# Interface changes in an antibody Fv against a flavodoxin-like domain-containing protein

The target, a flavodoxin-like domain-containing protein, has the sequence: MKILMIGFSKTGNTYMLMDYLKQFNNSIVERRFNITEHIDIDIKEYDLIIVGSNTWGDGKIPKNCKDFIINNATRYNKKWIVFGTGNSIFAHFCRAVDSIKKILNDTDNTVLETFKYEQRFILNDLDNEQERKLDSIIKIISN

The starting Fv is: VH: QVQLVQSGAEVKKPGASVKVSCKAFGYTFTDNYIHWVRQAPGQGLEWVGWIYPGKGNTNYAQKFQGRVTMTRDTSISTAYMELSRLRSDDTAVYYCARRQSVFRPLDIWGQGTMVTVSS VL: DIQMTQSPSSVSASVGDRVTIACRASESIHKLLNWYQQRPGKAPQLLIYAASKLHSGVPSRFSGSGSGTDFTLTINSLQPEDFATYYCQQGYKPSATFGGGTKLEIK

Backbone model:
């Protein structure tokens, strides 16, 4: 199974979970982008796409992340894992995760699991639902 | 009751292979990890690897990569560990242990299987 | 891999004593540290998980503490059944690496 893990972040909070997940499968192809970078990545050769994003502005997906999702999801039928970070003080906590899932669900693409966490990824701060979801992701990606 | 029951002791010569079994009782075999841990005489605990029986995927310690194979038969709730090209320093008690998730401890242990490798 | 270092490697103590065993990880494992007790000739048994949480049925004379890299197991008022070997184990990375063990012997 060929896996692409791609993160879009302003502050690097998205990359903390990527660092953790990489330990479970060294063959994961990893790409990291700031939310302002233009990207042109084709997912044709991958079986599973792991995409991570922070929530931007009024709960929006960063433009480059949204462009990546739309450009590939209209061309391919893939399996996806969607994760993201946010701040629970704001009304739109991790709404980018929900928006990406909605975009993918409006296509023939499949979202296998989602994961949301507060700002920085800290294992000690996970609740039972977060542990279950993260364990589910680990089971999916482990080779 | 929740338990893990292992196969009996084995005596092997160098260069041979051994396959140890671990049968699970009292819980959903496919929803939990099985770890293998060994202990040489008078020594500490050494992690060998794990299998997730639900998907059959594995993770091996680098020391054993290429010599260990972990499998399962979900129809009989049994995990297996096979170690090949045995050497005298593979002499140990081999334990299986359950882990409910990567965030949980090894909470149920098998009784151990003594594997002796001698000329 | 994360290296787990236990100290001391052995300790002699009397019934009723207070004993403290140390475990150090080579990098932060947060609170994902487990303790196991192994009596001679027996399989290991879970004692403490998540650094400080007692497993069901474990007597309250056992306690664990620490986070990050430094952890301790404390046994208050040792009982005869506590003479065993104790292992710490990190639960942070996919490997389940163990400390070298601390043998607790009767004085």
């Amino acid at each position: 199974m060929k896996i692409l893990m791609i993160g879009f972040s302003k502050t690097g909070n998205t990359y903390m979970l990527m660092d953790y997940l990489k330990q479970f499968n060294n063959s994961i192809v990893e790409r990291r982008f700031n939310i302002t970078e233009h990207i042109d990545i084709d997912i044709k050769e991958y079986d599973l796409i792991i995409v991570g994003s922070n929530t931007w502005g009024d709960g929006k997906i960063p433009k480059n992340c949204k462009d990546f999702i739309i450009n590939n999801a209209t061309r391919y039928n893939k399996k996806w894992i969607v994760f993201g970070t946010g701040n629970s003080i704001f009304a739109h906590f991790c709404r980018a995760v929900d928006s990406i899932k909605k975009i993918l669900n409006d296509t023939d693409n499949t979202v296998l699991e989602t994961f949301k966490y507060e700002q920085r990824f800290i294992l000690n701060d996970l609740d039972n639902e977060q542990e279950r979801k993260l364990d589910s992701i680990i089971k999916i990606i482990s080779n | 009751q929740v338990q893990l029951v292992q196969s009996g002791a084995e005596v092997k010569k160098p260069g041979a292979s051994v396959k140890v079994s671990c049968k699970a009782f009292g819980y959903t075999f496919t929803d939990n990890y099985i770890h293998w841990v060994r202990q040489a005489p008078g020594q500490g605990l050494e992690w060998v690897g794990w299998i997730y029986p639900g998907k059959g995927n594995t993770n091996y310690a680098q020391k054993f990569q290429g010599r260990v194979t972990m499998t399962r038969d979900t129809s009989i709730s049994t995990a297996y560990m096979e170690l090949s090209r045995l050497r005298s320093d593979d002499t140990a008690v081999y334990y299986c242990a359950r882990r409910q998730s990567v965030f949980r401890p090894l909470d149920i242990w098998g009784q151990g299987t003594m594997v002796t490798v001698s000329s | 891999d994360i290296q787990m270092t236990q100290s001391p490697s052995s300790v002699s103590a009397s019934v009723g004593d207070r004993v403290t065993i140390a475990c150090r990880a080579s990098e932060s494992i947060h609170k994902l540290l487990n303790w196991y007790q192994q009596r001679p000739g027996k399989a290991p048994q879970l004692l403490i998980y998540a650094a400080s949480k007692l497993h069901s049925g474990v007597p309250s004379r056992f306690s664990g503490s620490g986070s990050g890299t430094d952890f301790t197991l404390t046994i208050n008022s040792l009982q005869p059944e506590d003479f065993a070997t104790y292992y710490c184990q990190q639960g942070y990375k996919p490997s389940a690496t163990f400390g070298g063990g601390t043998k607790l012997e009767i004085k």

Numbering runs sequentially along each chain. Binder residues are marked HC (heavy chain) or LC (light chain), and unmarked residues belong to the target. All structures and binding effects are computed predictions and may be mistaken.

The site spans a helix bearing Tyr20, Gln23 and Phe24, a loop around Leu123, and the C-terminal helix, which presents acidic Glu131 and Asp135 alongside Leu134, Ile138 and Lys139. Each mutant is built on, and compared with, the running best.

## HC Ser101→Arg

HC Ser101, in CDR-H3, rests against Asp135. With arginine here, the mutant ranks higher and becomes the running best. The longer side chain lies along Arg132 and Asp135 and forms a salt bridge with Glu131, so charge complementarity probably explains the gain.

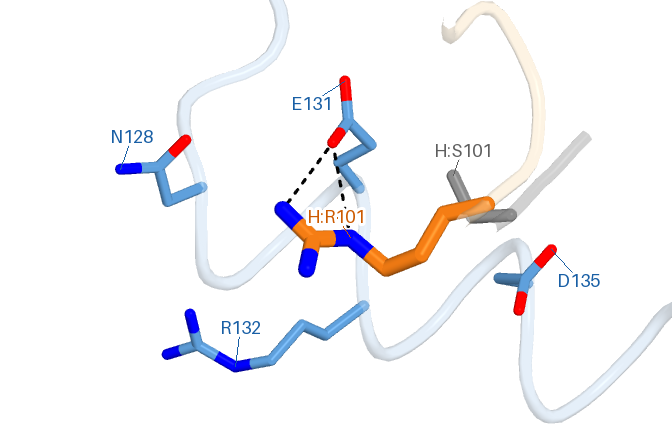
HC Ser101→Arg, with the old side chain gray, the new one orange, and target Asn128, Glu131, Arg132 and Asp135 blue. In every panel, a dashed line is a polar contact in that particular model; the description keeps to bonds found in a majority of the models.

## LC Lys93→Gly

Glycine replaces a CDR-L3 lysine that leans on Gln23. Predicted binding is improved, and the change is kept. The glycine makes no lasting target contact, while HC Val102 now meets Glu131. These contacts do not clearly explain the gain.

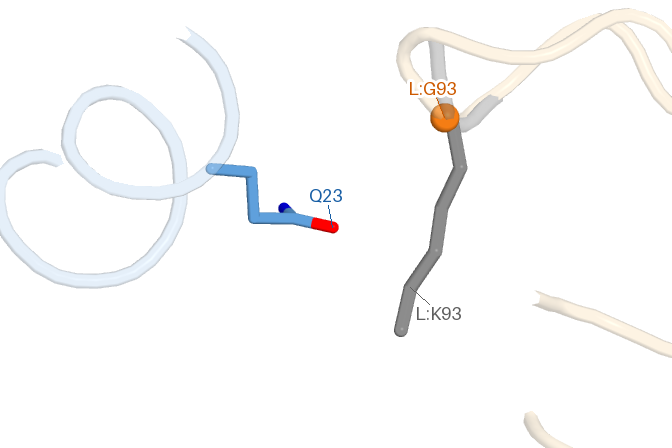
LC Lys93→Gly beside target Gln23.

## HC Arg101→Pro

HC Arg101, paired with Glu131 and touching Asp135, becomes proline. The mutant ranks far lower and cannot be placed reliably on the target. Proline removes the charge and restricts the backbone, and either could be responsible.

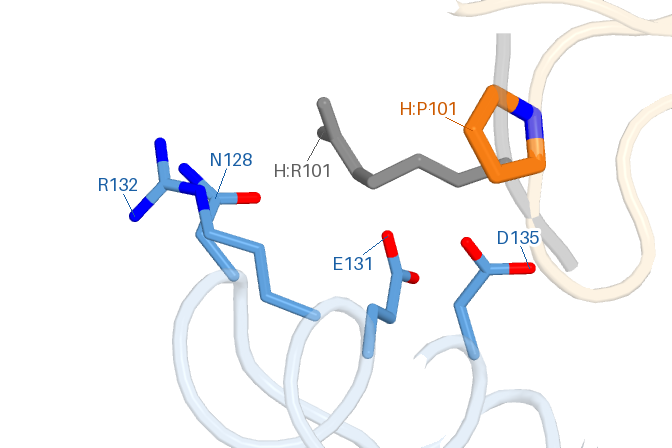
HC Arg101→Pro with target Asn128, Glu131, Arg132 and Asp135.

## HC Arg99→Gln and LC Tyr92→Leu

HC Arg99 in CDR-H3 only grazes Asp135, whereas LC Tyr92 in CDR-L3 contacts Tyr20 and Leu123 and hydrogen-bonds to Tyr20 through its backbone. The double mutant ranks higher, and both changes carry forward.

LC Leu92 preserves those contacts, suggesting that an aliphatic side chain suffices, and HC Gln99 has no steady partner on the target. Elsewhere, HC Trp50 reaches Phe24 and the HC Asp31 backbone bonds to Lys139, although HC Arg104 loses a hydrogen bond to Asn128. Neither change can be credited alone.

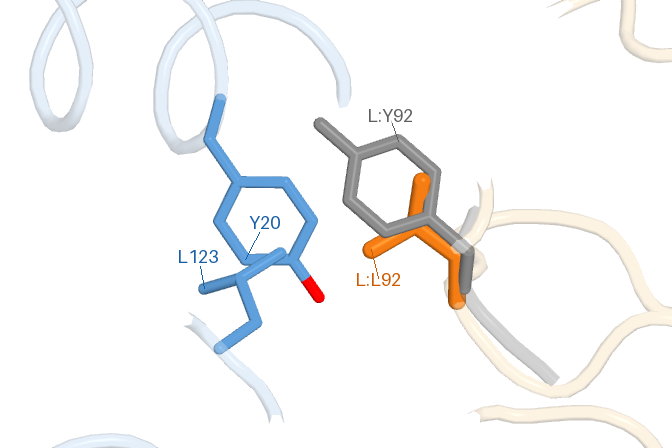
LC Tyr92→Leu beside target Tyr20 and Leu123.

## HC Tyr52→Phe and LC Leu92→Pro

HC Tyr52 in CDR-H2 lies against Lys139, and LC Leu92 against Tyr20 and Leu123. Changing them to phenylalanine and proline greatly reduces predicted binding. HC Phe52 still meets Lys139. LC Pro92 keeps the backbone bond and the Leu123 contact but no longer packs against Tyr20. The cost may come from that loss, a stiffer loop or the missing hydroxyl.

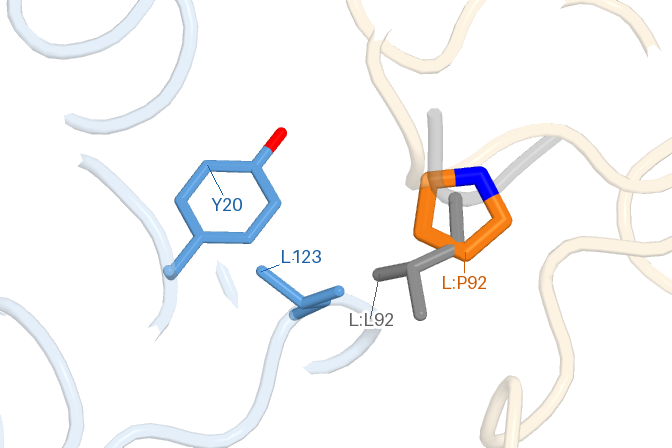
LC Leu92→Pro beside target Tyr20 and Leu123.

## HC Val102→Phe

HC Val102 in CDR-H3 touches Asp135 and Ile138, and its backbone bonds to Asp135. Phenylalanine leaves predicted binding essentially unchanged, so valine stays. The new residue keeps these contacts and adds Phe24, but HC Trp50 loses Phe24 and HC Asp31 loses its bond to Lys139. Gains and losses plausibly cancel.

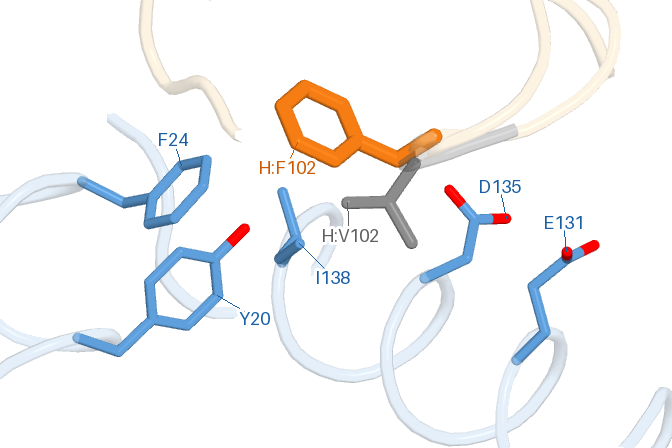
HC Val102→Phe among target Tyr20, Phe24, Glu131, Asp135 and Ile138.

## HC Arg104→Tyr

HC Arg104 supplies another CDR-H3 salt bridge to Glu131. The tyrosine mutant ranks lower. Its neutral ring scarcely reaches Glu131, and a new contact between HC Phe103 and that glutamate apparently cannot replace the charge pair.

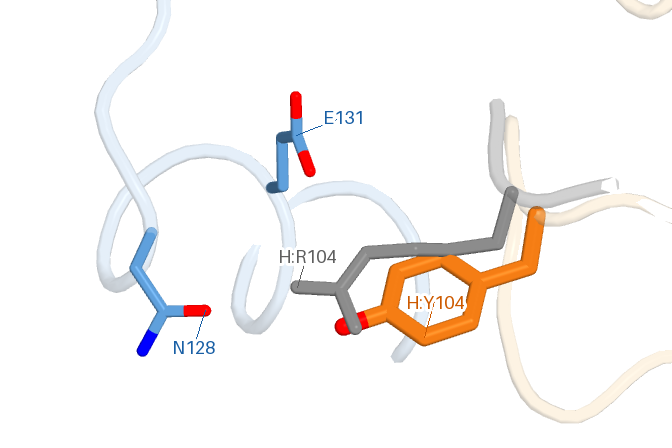
HC Arg104→Tyr near target Asn128 and Glu131.

## HC Val102→Gly

This change removes the side chain that sits on Asp135 and Ile138. Predicted binding is sharply reduced, and no dependable bound arrangement emerges. Since phenylalanine is tolerated, the position probably needs nonpolar bulk, both to cover Ile138 and to steady the backbone facing Asp135.

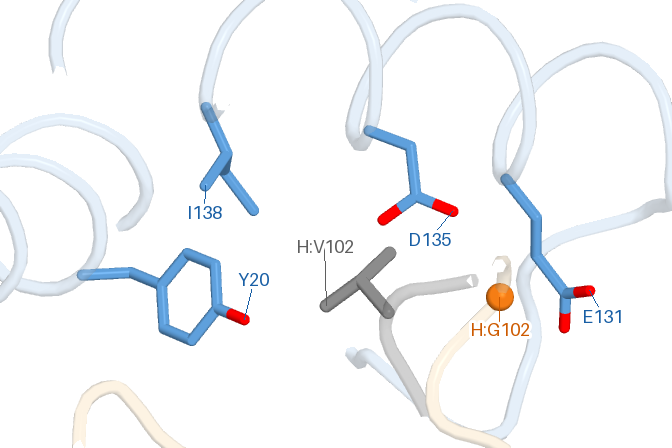
HC Val102→Gly with target Tyr20, Glu131, Asp135 and Ile138.

## HC Asn57→Asp and HC Arg104→Leu

HC Asn57 in CDR-H2 hydrogen-bonds to the backbone of Lys139 and Ser142, while HC Arg104 pairs with Glu131. The mutant ranks far lower, and its placement is uncertain. Aspartate lacks the amide's hydrogen-bond donor and leucine cannot form a salt bridge, so both may contribute.

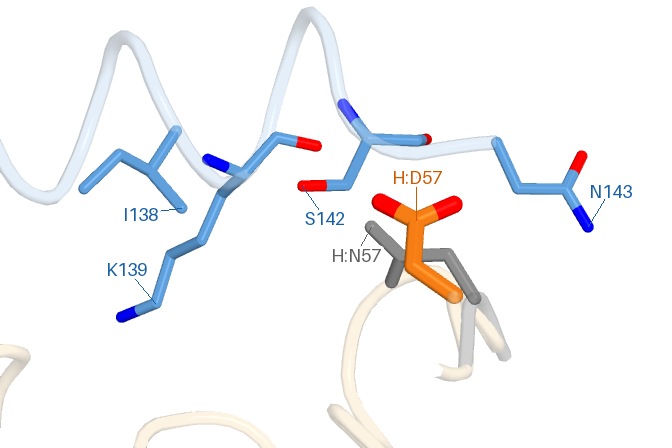
HC Asn57→Asp, laid onto the earlier design's pose, with target Ile138, Lys139, Ser142 and Asn143.

## LC Pro94→Gly

LC Pro94 in CDR-L3 nestles against Gln23 and Phe24. With glycine, predicted binding is reduced. A backbone hydrogen bond to Gln23 replaces that packing, suggesting that the ring's surface or rigidity is worth more than the new bond.

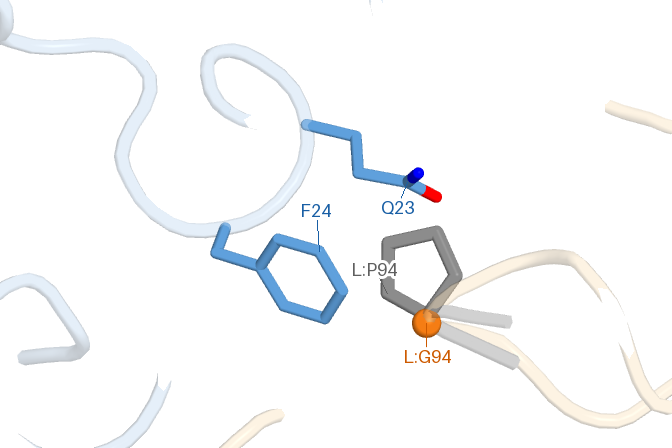
LC Pro94→Gly beside target Gln23 and Phe24.

## HC Phe103→Asn

HC Phe103 in CDR-H3 occupies a hydrophobic patch formed by Tyr20, Leu123, Leu126 and Leu134. The asparagine mutant ranks far lower. Its amide bonds to Glu131 but retains only Leu123 from the patch, probably being too small and polar to cover it.

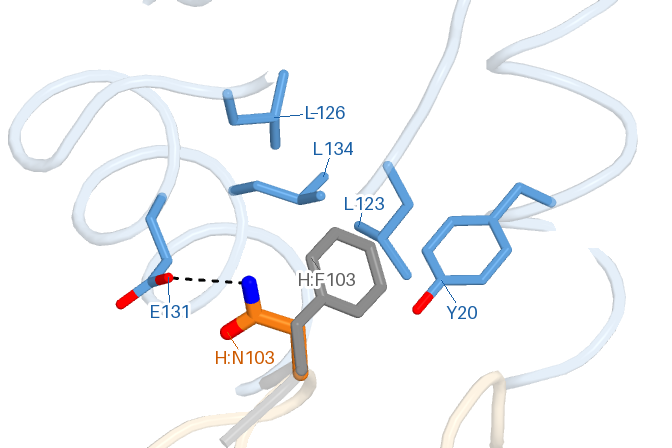
HC Phe103→Asn among target Tyr20, Leu123, Leu126, Glu131 and Leu134.

## HC Lys55→Glu and HC Arg104→Tyr

HC Lys55 in CDR-H2 bonds to the backbone of Ile140 and Ser142, and HC Arg104 bridges to Glu131. Together, the changes strongly reduce predicted binding. Neither new residue holds a target contact. The drop exceeds that for HC Arg104→Tyr alone, which implicates HC Glu55: a carboxylate probably suits the exposed carbonyls at a helix end poorly.

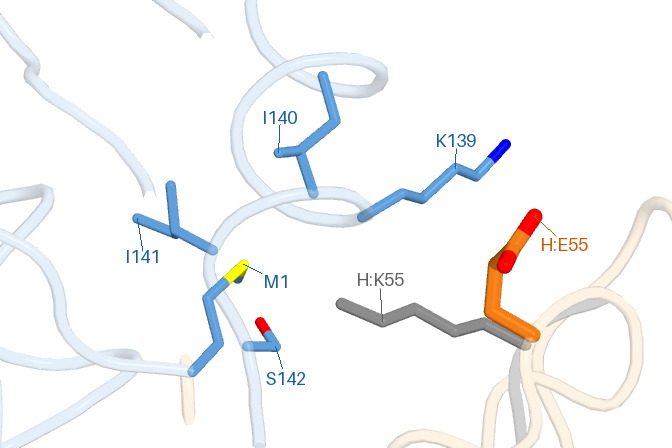
HC Lys55→Glu near target Met1 and Lys139 through Ser142.

## HC Arg104→Phe

Phenylalanine replaces HC Arg104, a salt-bridge partner of Glu131. This mutant ranks lower. Like tyrosine, the ring only brushes the glutamate, supporting the inference that positive charge matters here.

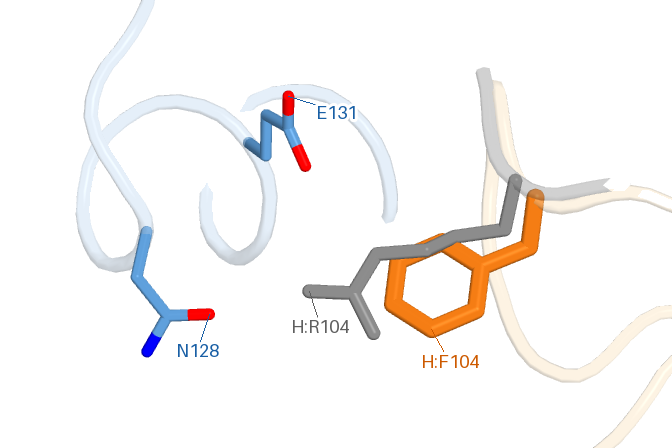
HC Arg104→Phe near target Asn128 and Glu131.

## HC Lys55→Asn and HC Arg101→Tyr

In the running best, HC Lys55 bonds to the Ile140 and Ser142 backbone, while HC Arg101 engages Asn128, Glu131, Arg132 and Asp135. Predicted binding is much reduced in the double mutant. HC Asn55 bonds to the Lys139 backbone instead, and HC Tyr101 touches only Asp135. The lost salt bridge is a plausible cause, though the two effects cannot be separated.

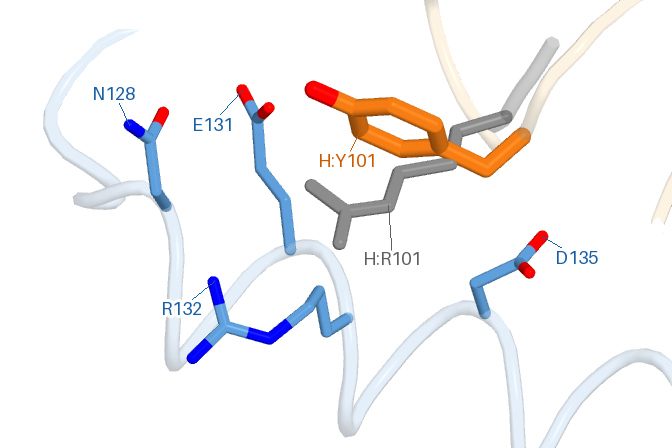
HC Arg101→Tyr with target Asn128, Glu131, Arg132 and Asp135.

## HC Phe103→Trp and LC Pro94→Ser

HC Phe103 covers the hydrophobic patch, and LC Pro94 contacts Gln23 and Phe24. With tryptophan and serine, the mutant ranks lower. HC Trp103 bonds to Tyr20, keeps Leu126 and Leu134, and trades Leu123 for Phe121. LC Ser94 keeps both neighbors and adds hydrogen bonding to Gln23. However, the light chain loses packing on Leu123 and Asn124, perhaps through crowding by the indole or a looser CDR-L3.

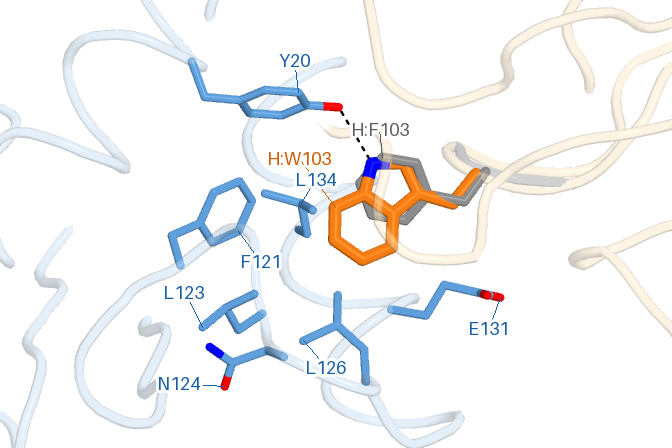
HC Phe103→Trp among target Tyr20, Phe121, Leu123, Leu126 and Leu134.

## HC Val102→Gly and HC Phe103→Leu

These adjacent residues span Asp135, Ile138 and the hydrophobic patch. Replacing both gives a mutant that ranks far lower and has no reliable bound model. HC Val102→Gly alone behaves similarly, so the effect of leucine remains unknown.

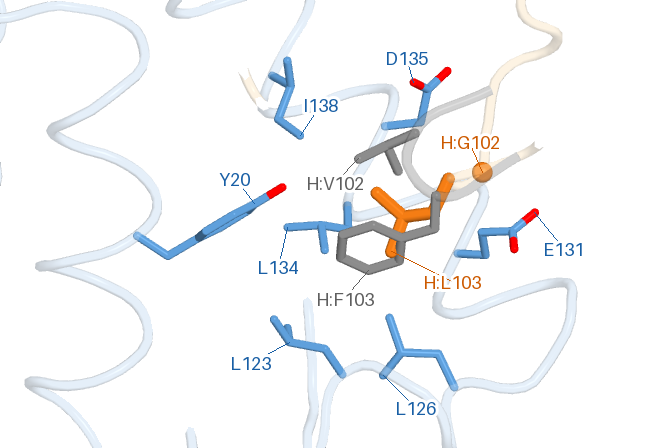
HC Val102→Gly and HC Phe103→Leu, laid onto the earlier design's pose, with target Tyr20, Leu123, Leu126, Leu134, Asp135 and Ile138.

## The resulting design and what the target favors

The best design carries HC Arg99→Gln, HC Ser101→Arg, LC Tyr92→Leu and LC Lys93→Gly. It ranks far higher than the start, and its interface is predicted with confidence.

Its sequence is: VH: QVQLVQSGAEVKKPGASVKVSCKAFGYTFTDNYIHWVRQAPGQGLEWVGWIYPGKGNTNYAQKFQGRVTMTRDTSISTAYMELSRLRSDDTAVYYCARQQRVFRPLDIWGQGTMVTVSS VL: DIQMTQSPSSVSASVGDRVTIACRASESIHKLLNWYQQRPGKAPQLLIYAASKLHSGVPSRFSGSGSGTDFTLTINSLQPEDFATYYCQQGLGPSATFGGGTKLEIK

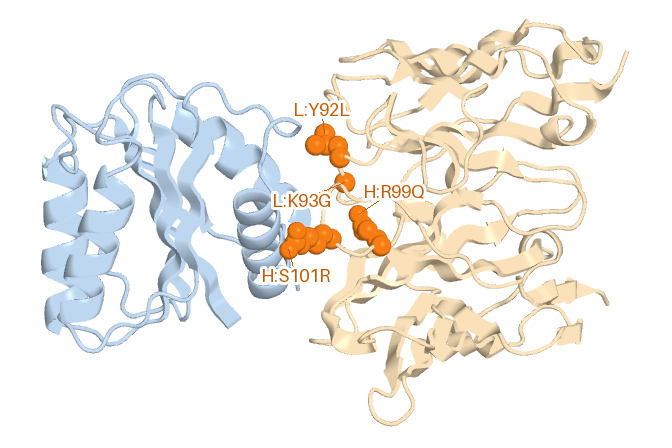
The whole final complex, with the target pale blue, the binder pale orange and side chains that differ from the start as orange spheres.

The predictions favor a CDR-H3 with a hydrophobic center flanked by positive charge. HC Arg101 and HC Arg104 pair with Glu131, HC Phe103 covers the patch around Leu123 and Leu134, and HC position 102 accepts valine or phenylalanine against Ile138. Around this core, they favor hydrogen-bond donors at HC Lys55 and HC Asn57 facing the target's C-terminal backbone, and nonpolar packing from LC Leu92 and LC Pro94. LC position 93 needs no side chain.

They disfavor neutral replacements for either arginine, a small polar residue at HC 103, and glycine at HC 102 or LC 94. Acidic residues at HC 55 or 57 and proline at LC 92 also appear best avoided, although that evidence comes only from paired changes.